Scientist: The target is a DUF3764 domain-containing protein from Synechococcales: MVILSGRPFPRLLVETHVLTFRITTPFDEWAKTYDGSTDLQKAAGITSLYRGVSKDDPSRCCAVMQAEAGVMERFIADNAELIASSGHVLESTTAQVFLDHA

The starting binder is a nanobody: DVQLVESGGGLVQPGGSLRLSCAASGFTSSLFAMGWFRQAPGKEREFIGAISVTIGMTYYAVSEKGRFTISRDNSKNTLYLQMNSLRPEDTAVYYCAAGRLGGGAEDPENYDYWGQGTLVTVSS

This is the structural model for those sequences.
């Protein structure tokens, strides 16, 4: 790569979000709904890496997703009703965010 | 205009607990998130965690070790930070922040409003 025009070289700031939350539906039912939403997630710029259930608590789940900064927050806000309809208890959701090194 | 006032800071012994409050006033209905940051002497401001105002979803710094809990009283527009098992390393000025979150929750530049801070001293 040659001379920069004062703008950073185009590197996407990819964030990895590790989410934990509770569900009110059985895991297999929730997972079917989650897996069925993958096209909507991709259209929003989200890549789903993992979804699973706690070994010790069948009502507690983990999802791992990647997106640019701010994308996950907007997606959840825009789709809150749909996400809740799967049995996902939104207020139980806790996220930790990780960065990839370029 | 949004104003944030932290309270609840003070001197506490190691192993103790403290609950910080942040009262928000003004046009808080347009806010998307509220968060807690801290700054220890000689160190940079550090993200602790945040909560989505509309959804109630929480974010915690990866370095956070499960001792701190963020919650919000929607009826009073008050953000809380419950701190347990306090250690001398937790000594810092704690700041409440609020913003619309155009970017990630961990970046202080995404917060438009800041309180003046409340001092927490953990000393044996």
């Amino acid at each position: 790569m040659v001379i920069l025009s004062g703008r950073p070289f185009p590197r996407l700031l990819v964030e990895t979000h590790v989410l934990t939350f509770r569900i009110t539906t059985p895991f297999d039912e929730w997972a079917k709904t989650y897996d069925g939403s993958t096209d909507l997630q991709k259209a929003a710029g989200i890549t789903s890496l993992y979804r699973g259930v706690s070994k010790d608590d069948p009502s507690r789940c983990c999802a791992v997703m990647q997106a640019e900064a701010g994308v996950m927050e907007r997606f959840i806000a825009d789709n809150a009703e749909l996400i809740a309809s799967s049995g996902h208890v939104l207020e139980s959701t806790t996220a930790q965010v990780f960065l990839d090194h370029a | 205009d949004v104003q944030l006032v932290e309270s609840g800071g003070g001197l506490v012994q190691p192993g103790g607990s403290l609950r910080l409050s942040c009262a928000a006033s003004g046009f808080t209905s347009s806010l998307f998130a509220m968060g807690w940051f801290r700054q220890a002497p000689g160190k940079e401001r550090e993200f602790i965690g945040a909560i989505s105002v509309t959804i109630g979803m929480t974010y915690y710094a990866v370095s956070e070790k499960g001792r701190f809990t963020i919650s919000r009283d929607n009826s009073k527009n008050t953000l809380y930070l419950q701190m347990n098992s306090l250690r001398p390393e937790d000594t810092a000025v704690y700041y409440c922040a609020a913003g619309r979150l155009g970017g990630g929750a961990e970046d202080p530049e995404n917060y438009d409003y800041w309180g003046q801070g409340t001092l927490v001293t953990v000393s044996s």

Where do they meet?

Colleague: All structures and outcomes here are predictions from modelled complexes, not measurements. Numbering runs sequentially along each chain, without an antibody scheme.

The site combines a strand edge with neighbouring helices. Binder Thr58 and Tyr60 pair backbone to backbone with the target at Thr93 and Ala95. In CDR2, binder Ile55 and Met57 cover a hydrophobic patch around target Ile76, while binder Tyr59 lies against target Glu73, Ala95 and Val97. Binder Val62 meets target Phe98, and CDR3 reaches target Val97.

Scientist: Does the G102N/G103L design bind more tightly or more loosely than the starting nanobody?

Colleague: Far more loosely, by prediction. These CDR3 glycines only graze target Gly70, Glu73 and Arg74, yet replacing them leaves no reliable pose. The loop may need their small size or flexibility.

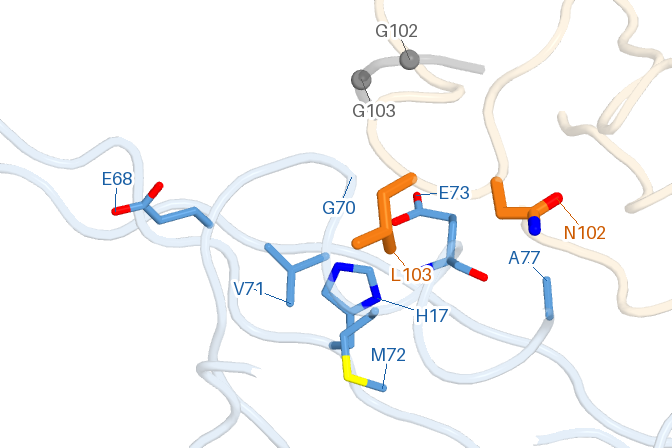
G102N/G103L, with old side chains gray, new ones orange, and target residues including Gly70, Glu73 and Ala77 blue. Dashes in these pictures mark polar contacts in a single prediction; the text counts only contacts that most of the models share.

Scientist: What consequence does L101K have for binding?

Colleague: Predicted binding becomes much weaker. Binder Leu101, in CDR3, has no lasting target contact, and with lysine the nanobody cannot be placed confidently. The contacts don't explain the loss.

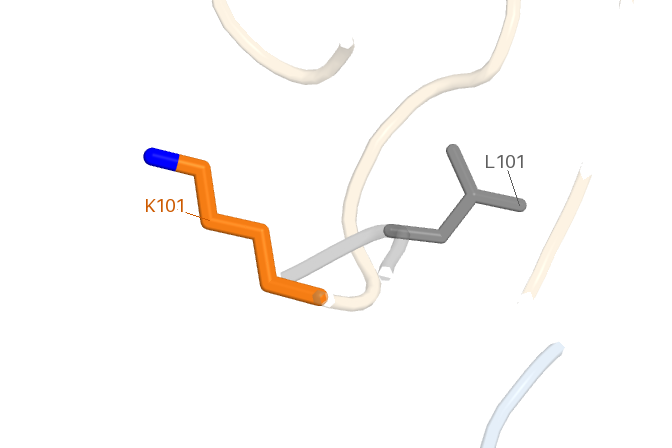
L101K, with no target residue near enough to draw.

Scientist: How would you characterise the impact of A33S on the bound state?

Colleague: The modelled bound state is destabilised. Neither alanine nor serine at this CDR1 position steadily touches the target, so the added hydroxyl may act within the nanobody itself.

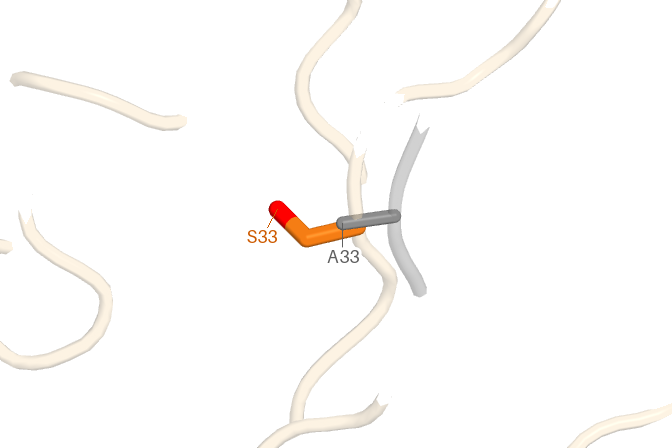
A33S, with no target residue in drawing range.

Scientist: Tell me whether G103S/G104F leaves binding better or worse.

Colleague: Worse, in the prediction. Both glycines skim the target. The new serine does little more, while the phenylalanine rests on target Val97 and Leu99. However, binder Thr58 loses its hydrogen bond to target Thr94, so the added packing may come at the expense of the fit along the strand.

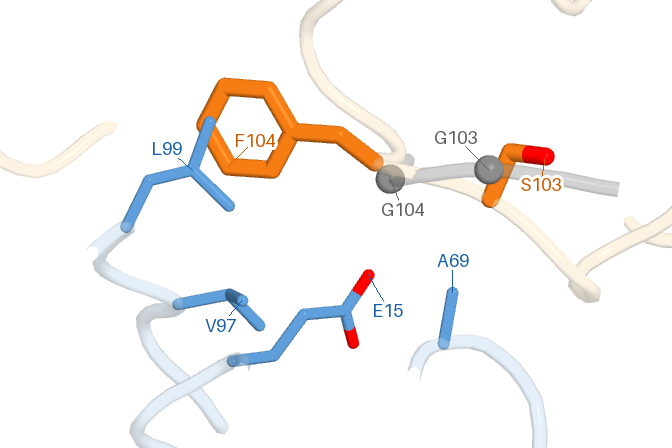
G103S/G104F beside target Glu15, Ala69, Val97 and Leu99.

Scientist: Does G99R make the starting nanobody bind more tightly or more loosely?

Colleague: Much more loosely, as modelled. Binder Gly99, in CDR3, makes no steady contact, and the arginine design has no dependable pose. This version of the loop may not accommodate a long, charged side chain.

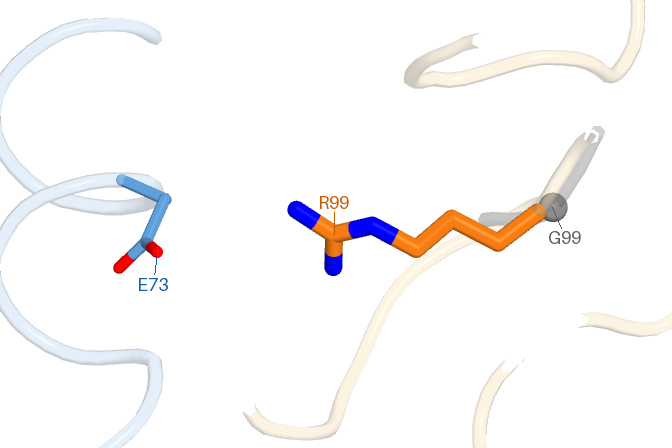
G99R shown with target Glu73.

Scientist: What does L101K/E106Y do to binding?

Colleague: Predicted binding becomes stronger, making this the current lead. Binder Glu106 touches target Val97 but sits near the like charge of target Glu15. Tyrosine removes that repulsion, keeps the packing and hydrogen-bonds to the backbone of target Val97. Binder Phe32 gains contact with target Ala77, and binder Val62 with target Gln96, though binder Ala61 loses its backbone hydrogen bond to that glutamine.

Binder Lys101 makes no steady contact and fares badly alone, so the tyrosine appears to make the difference. Whether the lysine helps alongside it is unknown.

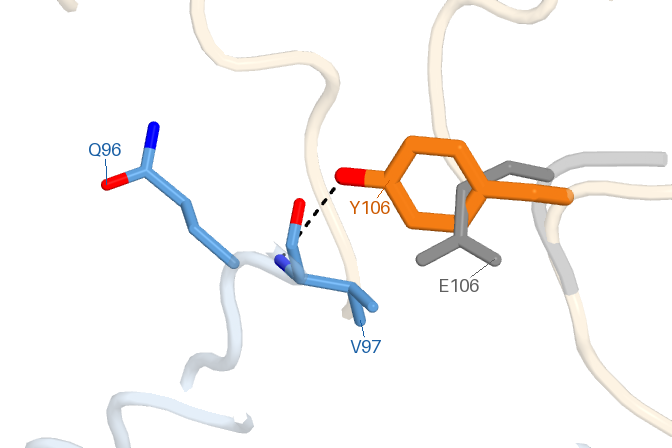
E106Y beside target Gln96 and Val97.

Scientist: How does G104E/Y106W affect the current lead's bound state?

Colleague: It is greatly destabilised in the model, with no trustworthy pose. Glutamate could be repelled by target Glu73, which binder Gly104 brushes, and tryptophan lacks the hydroxyl that probably bonds to target Val97. Either could be responsible.

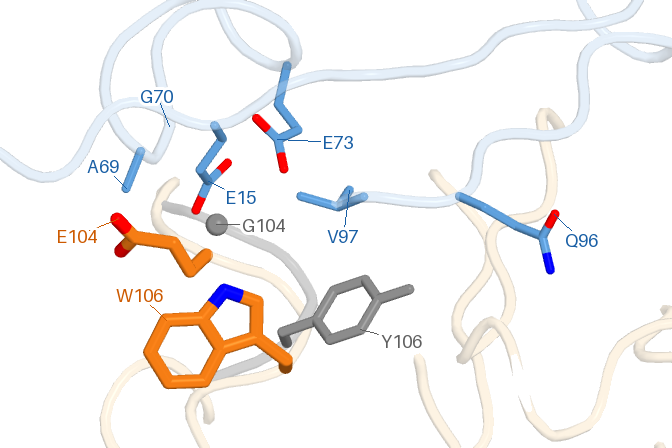
G104E/Y106W with target residues including Glu15, Glu73 and Val97.

Scientist: Is binding better or worse with F32M/Y59F?

Colleague: Far worse, by prediction, and no clear pose emerges. The pair removes binder Phe32's ring from target Ala77 and strips the hydroxyl from binder Tyr59, which lies against target Glu73, Ala95 and Val97. Their effects can't be separated here.

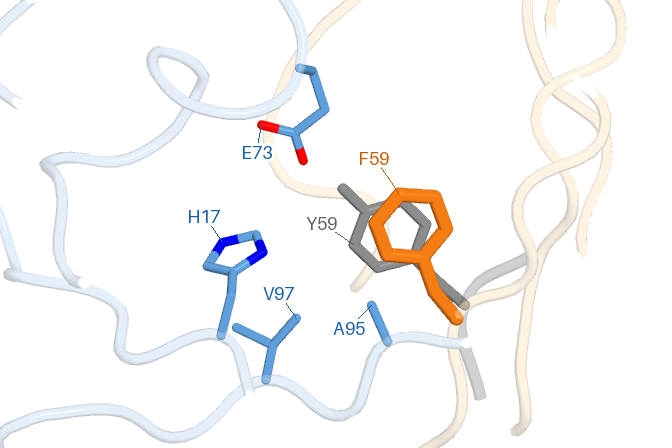
Y59F among target His17, Glu73, Ala95 and Val97.

Scientist: Does G56N/M57L bind more tightly or more loosely than the current lead?

Colleague: Far more loosely, the prediction says, without a settled pose. Binder Gly56 only brushes target Glu91, while binder Met57 nestles against target Ile76 and Thr93. Restricting the CDR2 backbone or branching that side chain could spoil the fit.

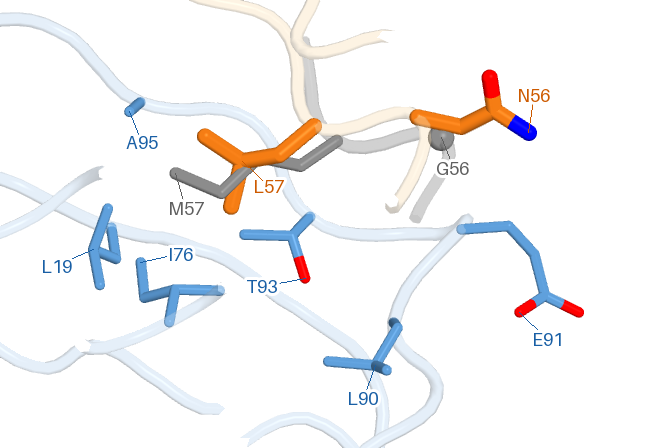
G56N/M57L with target residues including Ile76, Glu91 and Thr93.

Scientist: What consequence does G56A/Y59W have?

Colleague: Computed binding becomes much weaker, and the placement is uncertain. Tryptophan may be too bulky for binder Tyr59's place between the target's helix and strand, or alanine may strain the CDR2 turn.

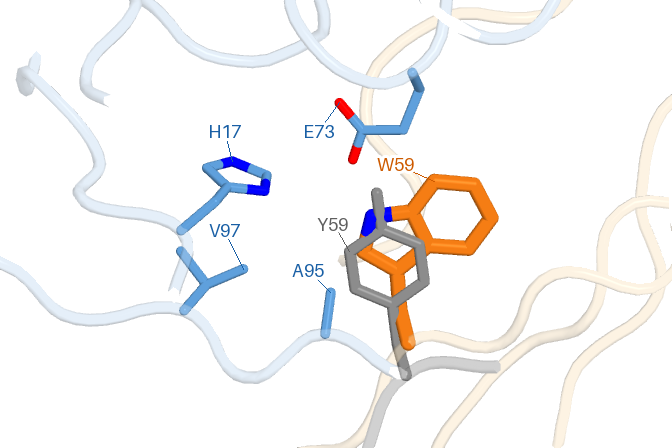
Y59W with target His17, Glu73, Ala95 and Val97.

Scientist: What is the impact of A105L on the bound state?

Colleague: Its predicted stability is about unaltered, so the mutation isn't kept. Binder residue 105 retains its backbone hydrogen bond to target Glu73, and leucine adds packing against that glutamate. A greasy contact with a charged residue may be worth little.

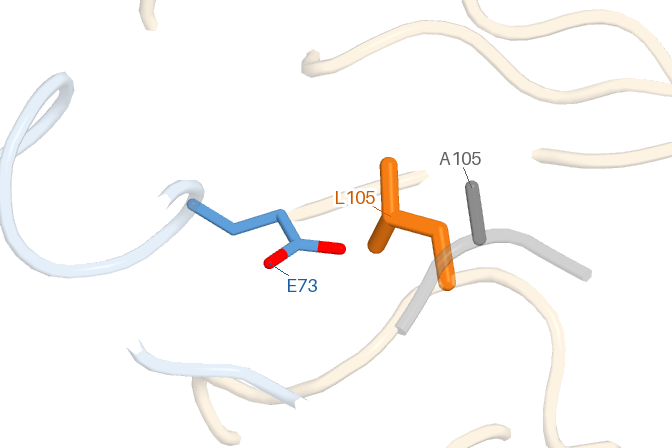
A105L beside target Glu73.

Scientist: Tell me whether G104R leaves binding better or worse.

Colleague: Far worse, as predicted. Where glycine skims the surface, arginine presses on target Ala69 and Gly70. Binder Tyr106 gains packing and a hydrogen bond with target Glu15 but loses its bond to target Val97, and binder Ala105 loses its bond to target Glu73. Bulk here seems to pull CDR3 off its anchors.

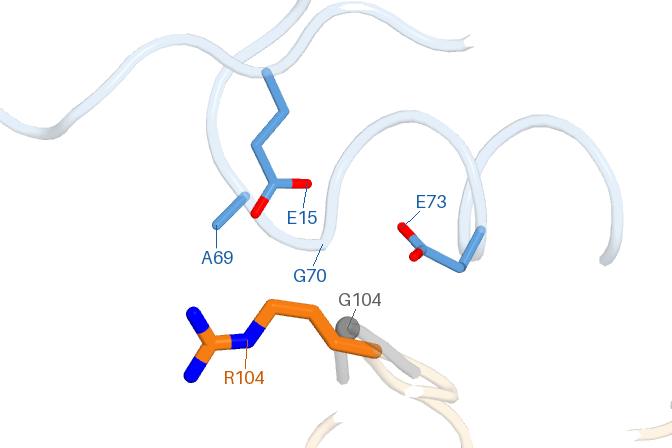
G104R with target Glu15, Ala69, Gly70 and Glu73.

Scientist: Does F32L bind more tightly or more loosely?

Colleague: Neither; it is expected to bind about as well, and the current lead stays. Leucine gives up binder Phe32's contact with target Ala77, suggesting that this contact contributes little.

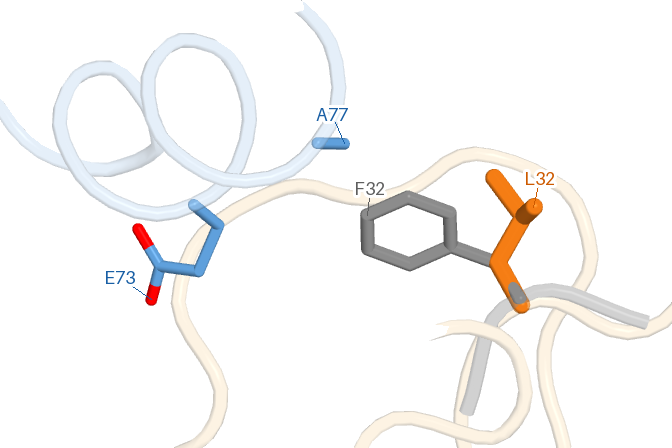
F32L with target Glu73 and Ala77.

Scientist: What does M57L do on its own?

Colleague: Predicted binding becomes much weaker. Leucine touches target Ile76 and Thr93 just as methionine does, so the contacts don't explain it. Methionine's flexible, unbranched chain may fit more closely. This mutation alone could account for the G56N/M57L result.

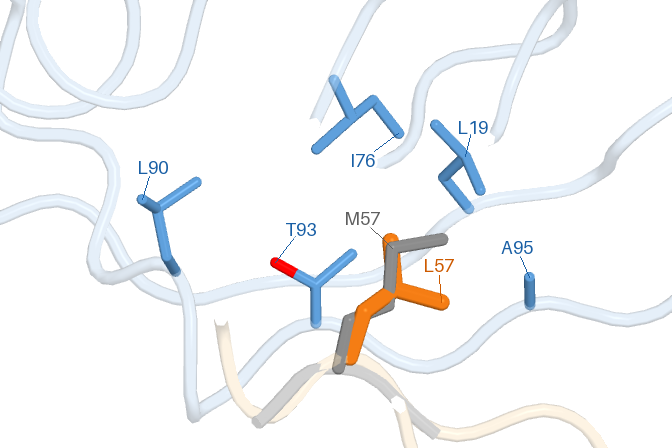
M57L among target Leu19, Ile76, Leu90, Thr93 and Ala95.

Scientist: How does G56D affect the bound state?

Colleague: The modelled complex is destabilised. Aspartate, like glycine, only grazes target Glu91, but neighbouring binder Ile55 loses contact with target Ile76. Charge repulsion or a changed turn may shift the loop.

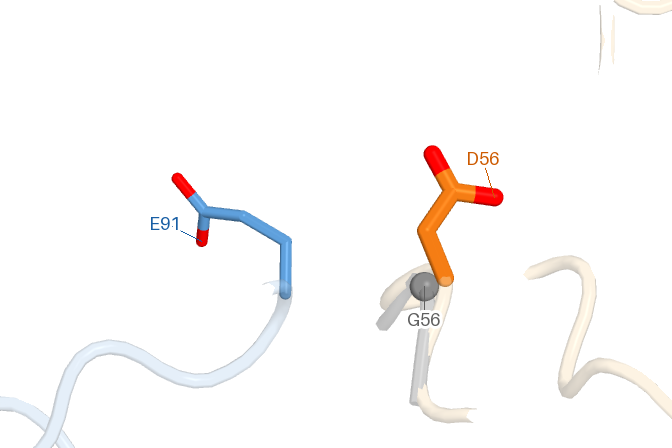
G56D near target Glu91.

Scientist: Is binding better or worse with M57W/G104Y?

Colleague: Far worse in the prediction, with no convincing pose. Large rings replace the methionine against target Ile76 and Thr93 and the glycine near target Gly70 and Glu73. Both positions are sensitive individually, so crowding at either is plausible.

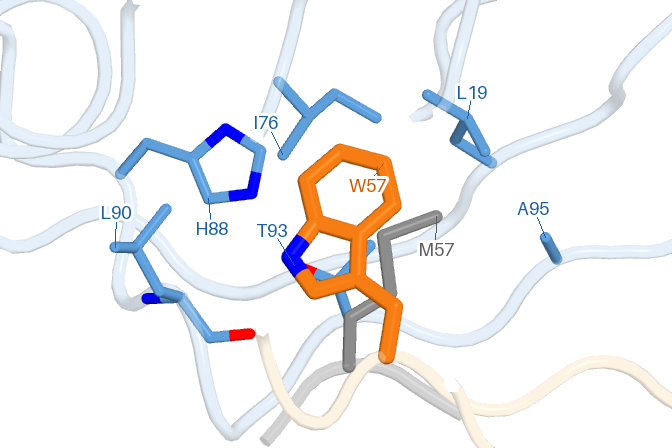
M57W with target residues including Leu19, Ile76, Leu90 and Thr93.

Scientist: Does G99R, now made in the current lead, bind more tightly or more loosely?

Colleague: More tightly, by prediction, and it is carried forward. Where glycine has no steady contact, binder Arg99 forms a salt bridge with target Glu73. The backbone hydrogen bond to that glutamate passes from binder Ala105 to Gly104. The same mutation fares far worse in the starting nanobody, so L101K/E106Y presumably arranges CDR3 in a way that lets arginine reach its partner.

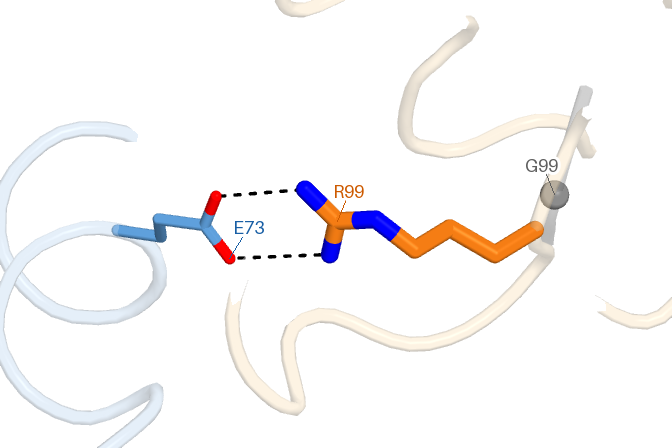
G99R shown with target Glu73.

Scientist: What consequence does S52I have for binding?

Colleague: Predicted binding becomes stronger, and this becomes the current lead. Binder Ser52, in CDR2, has no stable target contact, whereas isoleucine lies against target Glu73. It may fill a gap along that glutamate's hydrocarbon stem. Since A105L also adds packing there without benefit, the exact location seems to matter.

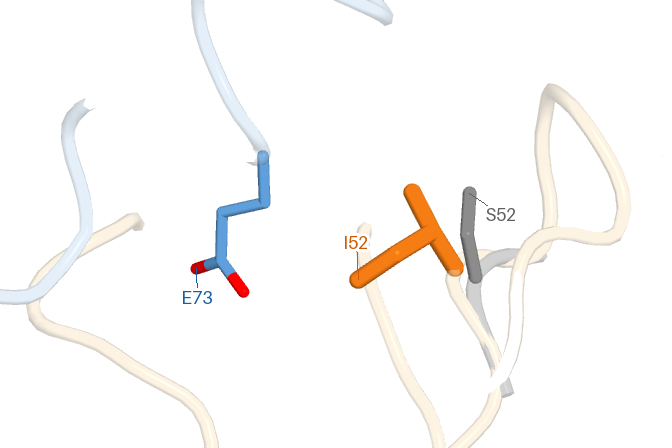
S52I shown with target Glu73.

Scientist: Which design is best overall?

Colleague: S52I/G99R/L101K/E106Y, which has a confidently modelled interface and is predicted to bind far better than the start: DVQLVESGGGLVQPGGSLRLSCAASGFTSSLFAMGWFRQAPGKEREFIGAIIVTIGMTYYAVSEKGRFTISRDNSKNTLYLQMNSLRPEDTAVYYCAARRKGGGAYDPENYDYWGQGTLVTVSS

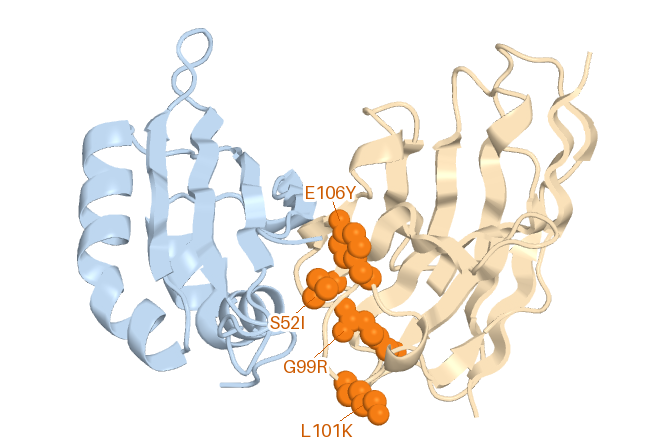
The whole final complex, with the target pale blue, the binder pale orange and the mutated side chains as orange spheres.

Scientist: What does this target want from a binder?

Colleague: The predictions favor backbone pairing from binder Thr58 and Tyr60 to target Thr93 and Ala95, flanked by well-fitted packing. That means binder Ile55 and the flexible Met57 around target Ile76, binder Tyr59 between helix and strand, and binder Val62 on target Phe98.

They also favor surrounding target Glu73 with a positive charge from binder position 99, a branched hydrophobic side chain from 52 and a CDR3 backbone hydrogen bond. At binder 106, tyrosine suits target Val97 and avoids an acid near target Glu15. The arginine helps only in the design already carrying L101K/E106Y, so those mutations belong together.

They disfavor replacing binder Met57, even with leucine, putting serine at binder 33, and adding side chains at binder Gly56 or Gly104. Mutations at binder 59, 102 and 103 also fare poorly, though only paired mutations support that. Glycines that hardly meet the target may still be what lets the loops put their neighbours in place.